The binder covers a mostly helical surface of the bacterial immunity protein Imm1: a hydrophobic patch with charged residues around its rim.

Target sequence: MDNKKIVDKIVLCGSNAYEKKYYFNKDFDKIPEQVKEDLHIMCVLFTEEVGGIFLIAFDEDGIPIIQTDSDENDFYYDEVSAGLLVKEVQKNKRELFEALTLYYRVFILKEDPAKILAEVEGTRDE

Starting binder sequence: MTLAELPPGDLERLLARAAQPGPPTDEDARRLGRVAVAAYQELARRPEASQETVDVAAAVIVYIPYARKNGSRREFVYLVREADRFLRIARRLQ

Structure prediction before any mutation:
């Protein structure tokens, strides 16, 4: 995965603290409302904590990735704190990110949702 | 799983479980999966079902593992209500 802040992939959602705006990609509107609410809260809480811009996008394989960015003139933006918070979010929201991958597989890659569910149930730590 | 293959009483047990407190168990998730898949597959084979309906039914299936692993009763109940709704729609088209 590219270490650069901007990835040229499908953006799912994001928060911009400079403009106080939240963006959600309408192509993903079929994601259940409760999950869309969880994404909204996560993005806004991130930028409230560290400022700047926070995006979730999908790479070519459908894996959700976090991108952060800041204004060149934002001398108070702490890149180290932002990076640590990214790692914390990835850890604490792993199940949410896994669900987003399954959504991508069904709706973008056109895989059969019944087969995907059987696959997940068969590989579950049971 | 087709509607014909869906065990009798699965929906009723699922609705009863959704009315109880506590997080979903593995059995709850498997039962929800059977109901949701049966509804989805019937809707997907019928030309009368809109693509939007088929897609939302598919989205219910995709998020069952999340509701189970997250352990959230709120998310589980939401998916049960959606599965119930789609099963009723599927049965009307049968």
């Amino acid at each position: 995965m590219d270490n650069k802040k901007i990835v040229d992939k499908i953006v799912l959602c994001g928060s911009n603290a400079y403009e106080k705006k939240y963006y959600f990609n309408k192509d993903f509107d079929k994601i259940p409302e409760q999950v869309k609410e969880d994404l909204h809260i996560m993005c806004v809480l991130f930028t409230e904590e560290v400022g700047g811009i926070f995006l979730i996008a999908f790479d070519e394989d459908g894996i959700p990735i976090i991108q952060t960015d800041s204004d060149e003139n934002d001398f108070y933006y702490d890149e180290v704190s932002a990076g640590l918070l990214v790692k914390e979010v990835q850890k604490n929201k792993r199940e949410l990110f896994e669900a987003l991958t399954l959504y991508y597989r069904v709706f973008i890659l056109k895989e059969d949702p019944a087969k995907i569910l059987a696959e997940v149930e068969g590989t579950r730590d049971e | 799983m087709t509607l014909a293959e869906l065990p009798p009483g699965d929906l009723e047990r699922l609705l009863a479980r959704a009315a109880q407190p506590g997080p979903p168990t593995d059995e709850d998730a498997r039962r929800l999966g059977r109901v949701a898949v049966a509804a989805y597959q019937e809707l997907a084979r019928r030309p009368e079902a809109s693509q939007e309906t088929v897609d939302v039914a598919a989205a219910v299936i995709v998020y069952i593992p999340y509701a189970r692993k997250n352990g959230s009763r709120r998310e589980f109940v939401y998916l049960v209500r959606e599965a119930d709704r789609f099963l009723r729609i599927a049965r009307r088209l049968q």

The 94-residue minibinder lays its helix 3 across target residues including V35, A99, Y103, F107, P113 and L117. Binder helix 2 flanks it beside target P113 and A114, while helix 4 sits by target P32 and Q34. All structures here are predicted, and the binding changes are computed from them rather than measured.

## Design 1: R74→L

R74, in binder helix 4, only grazes target Q34. The R74→L variant's predicted binding parallels that of the starting design. Leucine makes the same marginal contact, so trading a positive charge for a hydrophobic side chain probably changes little that the target can feel. The start remains the running best.

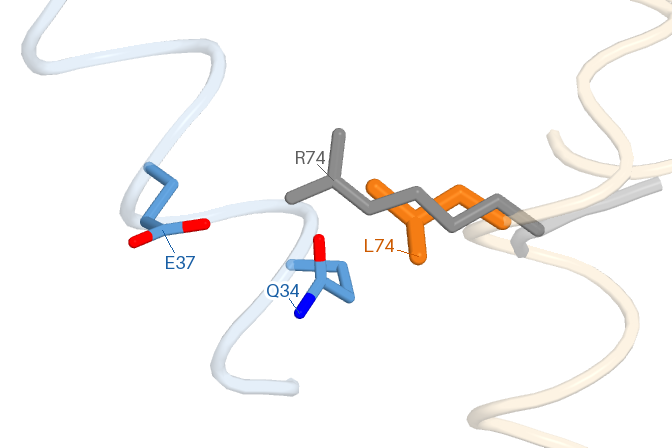
R74→L near target Q34 and E37, with the old side chain in gray, the new one in orange and target residues in blue. These views use one predicted model apiece and draw its polar contacts as dashes; the text goes by what most predictions agree on, which may be fewer bonds.

## Design 2: A59→I

A59, in binder helix 3, rests against target F107 alone. The computed outcome of A59→I is an improvement in binding. Isoleucine keeps that contact and also reaches target K30, P32 and Y103. Alanine's methyl group apparently leaves room that a larger, branched hydrocarbon can fill, covering the proline and aromatic rings nearby. I59 is carried forward.

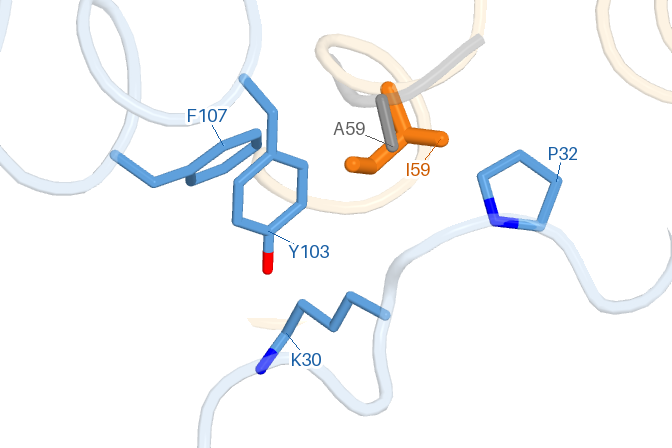
A59→I with target K30, P32, Y103 and F107.

## Design 3: G33→V and K69→R

G33, in binder helix 2, lies just within reach of target L117. K69, in helix 3, leans on target E95 and forms a salt bridge with E98. With these two mutations, predicted binding gets far worse.

V33 now presses on target L117, and R69 keeps both lysine contacts but comes near the positive target R94. Elsewhere, binder Q41 and R68 gain contacts with target A114 and E121, while binder A58, Y63 and R74 lose theirs with target F107, A99 and Q34. Added bulk at 33 may shift the binder, or repulsion at 69 may hurt, but the two cannot be separated here. Neither is kept.

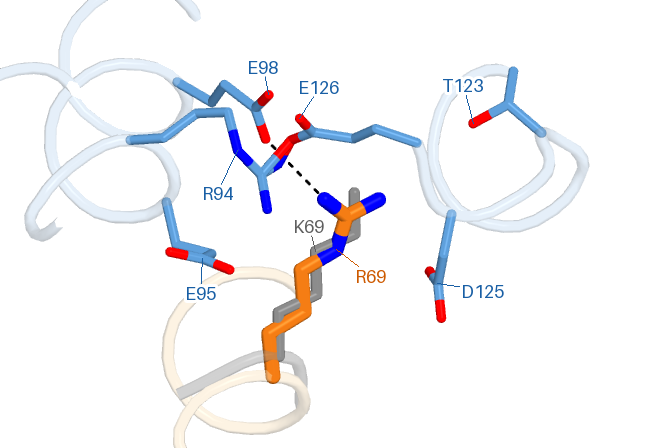
K69→R with nearby target residues, including R94, E95 and E98.

## Design 4: M1→Q and Q20→R

M1 and Q20 sit in binder loops and have no lasting contact with the target. Think of this pair as neutral for predicted binding. Both new residues also stay off the interface, which probably explains the result. Binder R74 picks up a hydrogen bond to target Q34, and binder E75 is no longer close to the like-charged target D38, without evident benefit. The running best is unchanged.

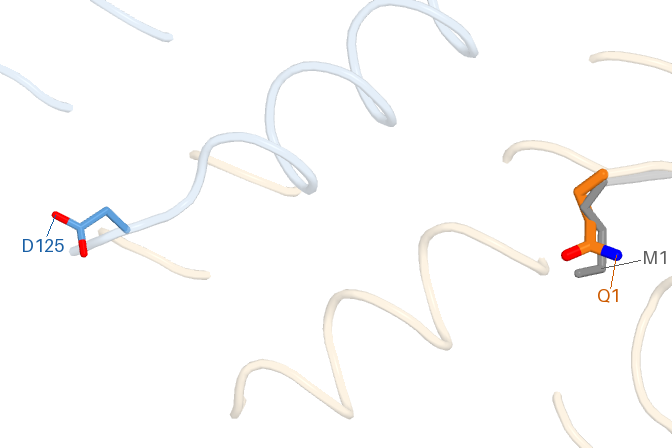
M1→Q shown with target D125.

## Design 5: Y63→F

Y63, in binder helix 3, nestles among target P32, V35, A99 and Y103. The complex bearing Y63→F is predicted to be tighter than with the running best. Phenylalanine retains all four contacts and adds target I31. The mutation removes only a hydroxyl, and burying a polar group without a good hydrogen-bond partner is costly, so a plain ring probably suits this hydrophobic pocket better. F63 joins I59 in the running best.

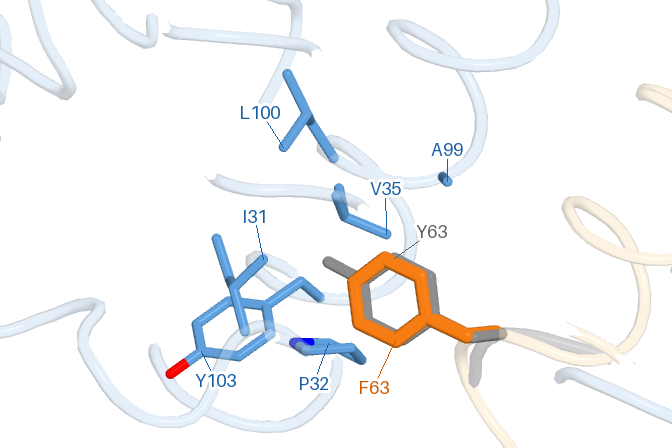
Y63→F among target I31, P32, V35, A99, L100 and Y103.

## Design 6: K69→Q

Binder K69 lies against target E95 and pairs with E98 at the rim. In modelled binding, the K69→Q variant matches the running best. Glutamine keeps the E95 contact and loses the salt bridge, while another appears between binder R30 and target D125. Exposed ion pairs often contribute little because water competes for them, though the new pair could also offset the loss. K69 stays.

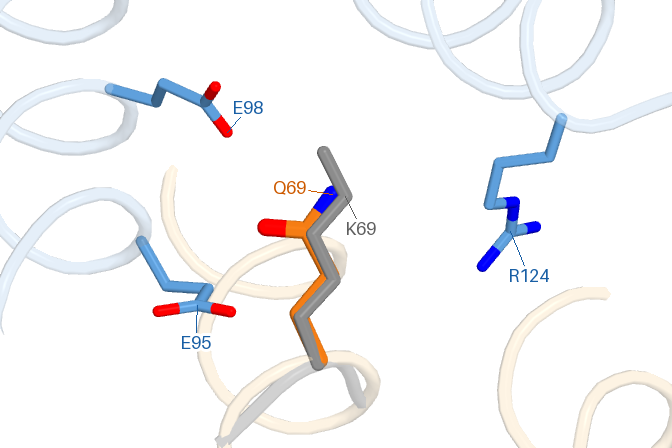
K69→Q beside target E95, E98 and R124.

## Design 7: R74→H

In the running best, R74 of binder helix 4 brushes target Q34 and E37. The expected outcome of R74→H is no change in binding. Histidine settles more closely against Q34, but one contact with a polar rim residue seems to be worth little. The mutation is not carried forward.

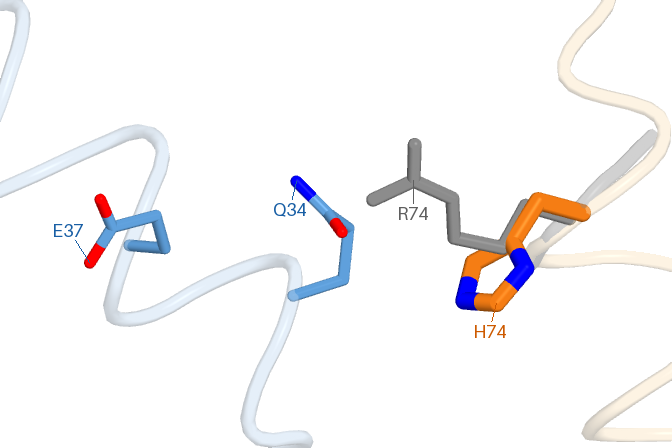
R74→H beside target Q34 and E37.

## Design 8: Q41→F and R68→K

Q41, in binder helix 2, skims target A114, and R68, in helix 3, has no consistent partner on the target. When it comes to Q41→F with R68→K, predicted binding gets worse. F41 sits against A114, K68 remains unengaged, and binder K69 gains a contact with target R124. These contacts don't explain the loss, and neither mutation can be singled out. Both are dropped.

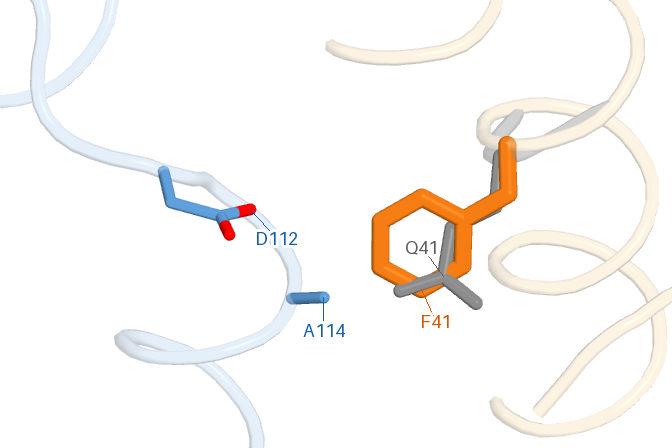
Q41→F near target D112 and A114.

## Design 9: Y40→F

Y40, in binder helix 2, lies against target P113. Think of Y40→F as a neutral mutation for computed binding. Phenylalanine makes the same contact, suggesting that the ring does the work. The same hydroxyl removal helps at binder position 63, so its value seems to depend on what surrounds the ring. The running best keeps Y40.

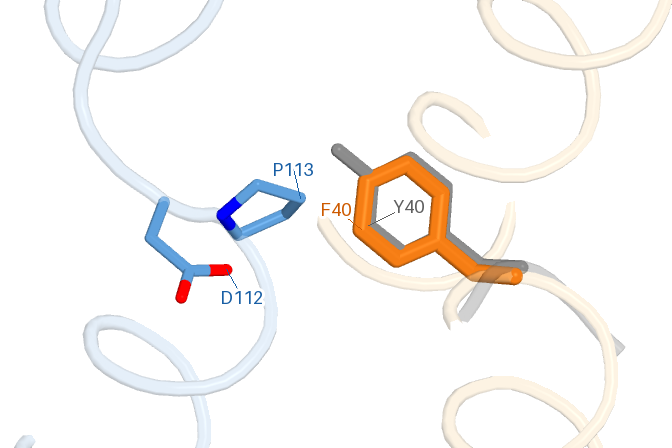
Y40→F next to target D112 and P113.

## Design 10: R30→K and V62→I

R30, in binder helix 2, hardly reaches target E121, whereas V62, in helix 3, fits against target L102, Y103 and V106. The modelled complex with both mutations is likely no tighter or looser than with the running best.

K30 preserves the charge and the faint contact. I62 keeps target L102 and Y103 but trades V106 for P113, and binder F63 loses touch with Y103. The extra carbon seems to rearrange the packing without adding to it. Neither mutation is kept.

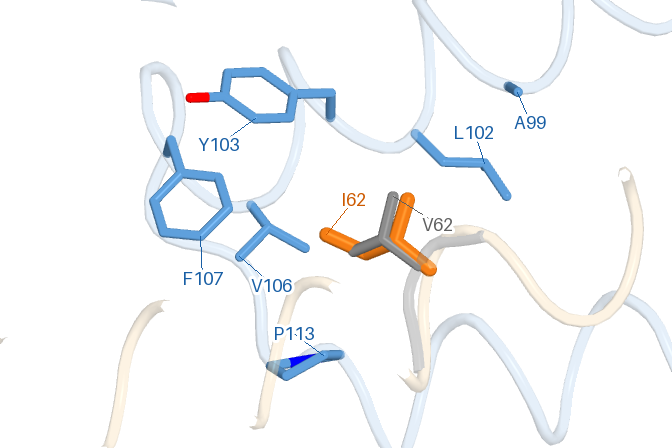
V62→I among target A99, L102, Y103, V106, F107 and P113.

## Design 11: I61→Y and R74→Y

I61, in binder helix 3, contacts target P113 and L117, while binder R74 only grazes target Q34 and E37. This variant's predicted binding falls far short of the running best.

Y61 keeps L117 but loses P113, and Y74 scarcely meets Q34. Binder V37, A58 and I64 also lose their contacts with target A114, P113 and L117. The losses cluster around position 61, and position 74 tolerates leucine and histidine, so a bulky Y61 prying the surfaces apart is the likelier cause, although it isn't tested alone. Both mutations are discarded.

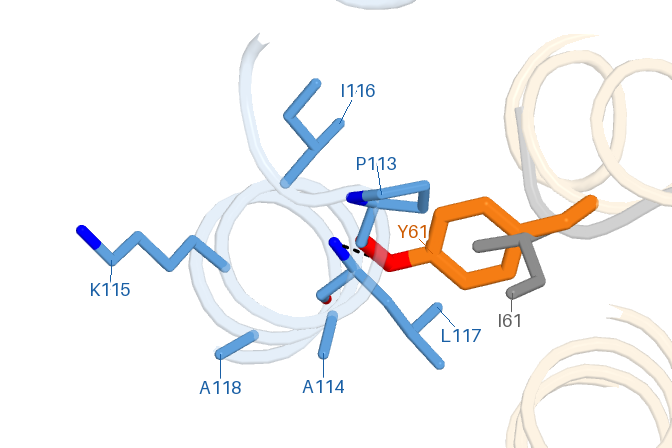
I61→Y beside the target stretch from P113 to A118.

## Design 12: V56→D and E75→L

V56, in binder helix 3, makes no stable target contact, and E75, in helix 4, touches target Q34. The predicted outcome of V56→D with E75→L is improved engagement of the target.

D56 forms a salt bridge with target K30, and L75 keeps Q34 while adding target P32 and V35. One mutation complements a rim charge and the other extends the hydrophobic contact area, so either or both could account for the gain. Both join I59 and F63 in the running best.

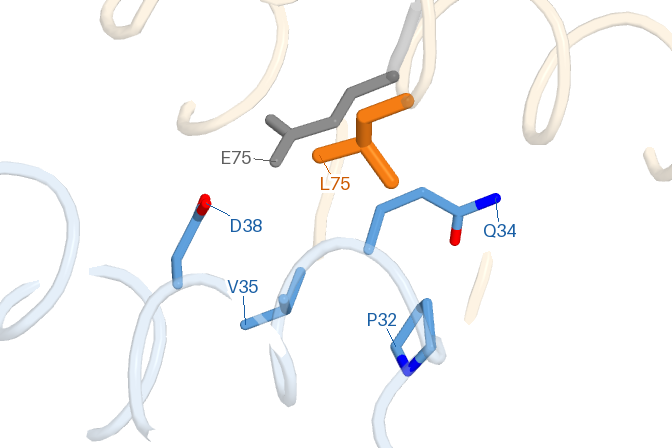
E75→L with target P32, Q34, V35 and D38.

## Design 13: Q41→N

Q41, in binder helix 2, has only a glancing contact with target A114. With Q41→N, predicted binding stays where it was. The shorter amide touches A114 just as lightly, as might be expected of a conservative change at the periphery. Binder K69 comes near the like-charged target R124 at no apparent cost. Q41 stays.

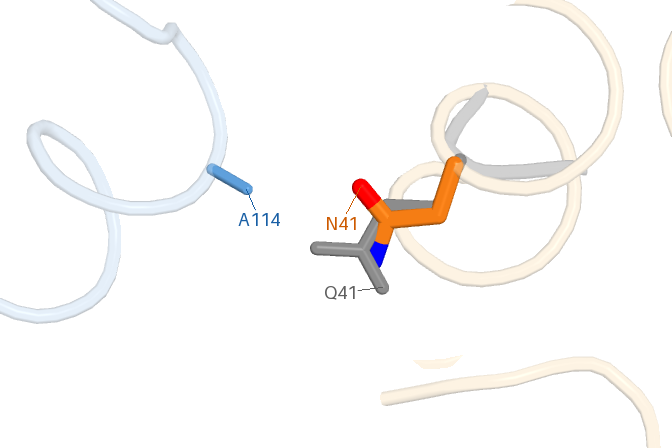
Q41→N next to target A114.

## Design 14: R30→D and R74→H

Binder R30 brushes target E121, and in the current running best binder R74 rests on target Q34 and forms a salt bridge with E37. Think of these two mutations as neutral for modelled binding.

D30 puts a negative charge near target E121, and H74 loses the salt bridge and most of the Q34 contact. Binder R68, meanwhile, pairs with E121. That may compensate, or these rim charges may simply count for little. Neither mutation is adopted.

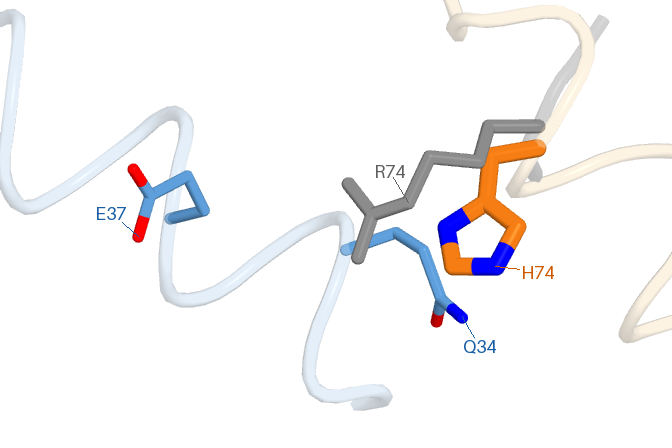
R74→H shown with target Q34 and E37.

## Design 15: F63→K

F63, in binder helix 3, occupies the pocket formed by target I31, P32, V35, A99 and Y103. The complex bearing F63→K is predicted to be far looser than with the running best.

Lysine keeps only the P32 contact. Binder L75 also loses target P32 and V35, though binder P65 gains target L102. A flexible, charged chain probably cannot fill the space of the ring, and stripping water from its amino group in a hydrophobic pocket would be expensive. F63 stays.

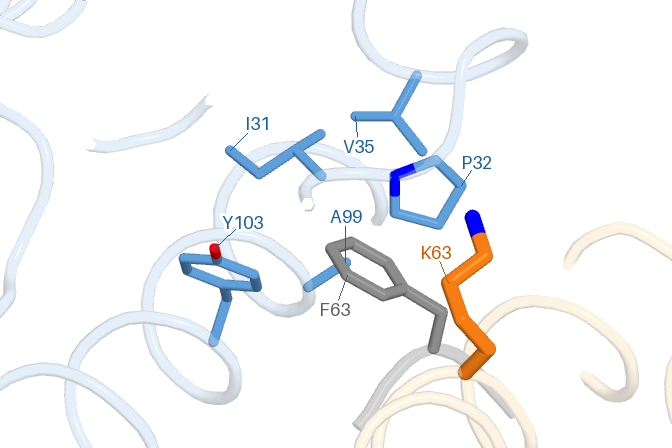
F63→K among target I31, P32, V35, A99 and Y103.

## Design 16: R74→S

R74, in binder helix 4, contacts target Q34 and pairs with E37. The R74→S variant's computed binding is on a par with the running best. Serine loses the salt bridge and only just reaches Q34. Together with the single leucine and histidine swaps, this suggests that position 74 contributes little even when it has an ion pair. R74 is retained.

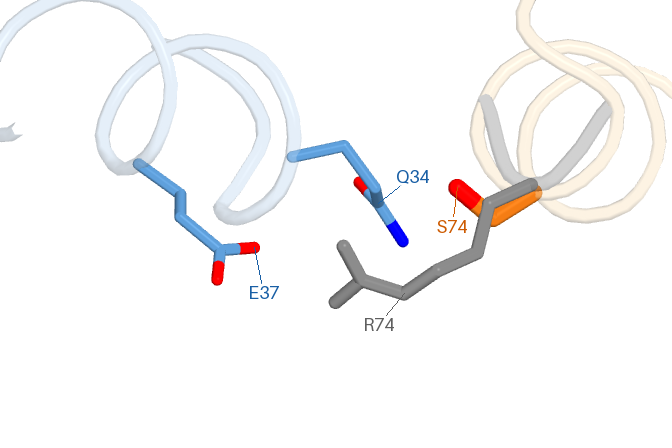
R74→S near target Q34 and E37.

## What this target wants from a binder

The best variant overall is design 12, which carries V56→D, A59→I, Y63→F and E75→L. Its predicted binding is far better than the start's, and its interface is modelled with confidence.

Final binder sequence: MTLAELPPGDLERLLARAAQPGPPTDEDARRLGRVAVAAYQELARRPEASQETVDDAAIVIVFIPYARKNGSRRLFVYLVREADRFLRIARRLQ

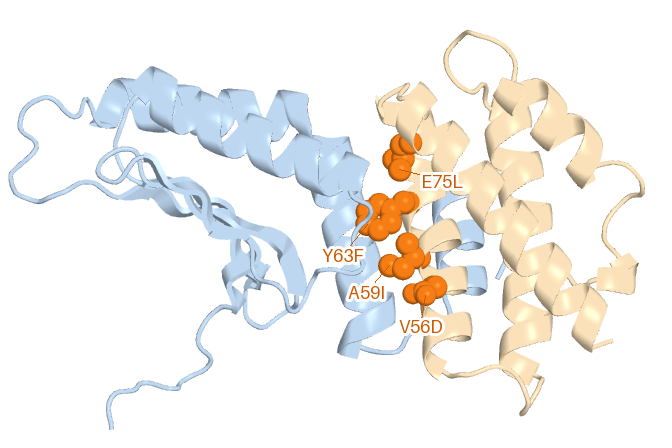
The whole final complex, with the target in pale blue, the binder in pale orange and the side chains that differ from the start as orange spheres.

The predictions favor a closely fitted hydrophobic face on binder helix 3. The clearest preferences are isoleucine over alanine at 59, against target P32, Y103 and F107, and phenylalanine over tyrosine or lysine at 63. Binder I61, I64 and P65 cover target L117, position 62 appears to accept valine or isoleucine, and binder Y66 adds packing and a hydrogen bond to target D38. Positions 64 to 66 are never varied, so their roles rest on the modelled contacts alone.

Around that core, the predictions favor binder aspartate at 56, facing target K30, together with leucine at 75, over target P32 and V35. Binder position 40 takes tyrosine or phenylalanine, and the salt bridges from 69 and 74 look dispensable.

The predictions argue most directly against putting a charged lysine in the pocket at binder position 63. Extra bulk at 33 or 61, both facing target L117, also looks risky, as does Q41→F with R68→K, although those warnings come only from paired mutations.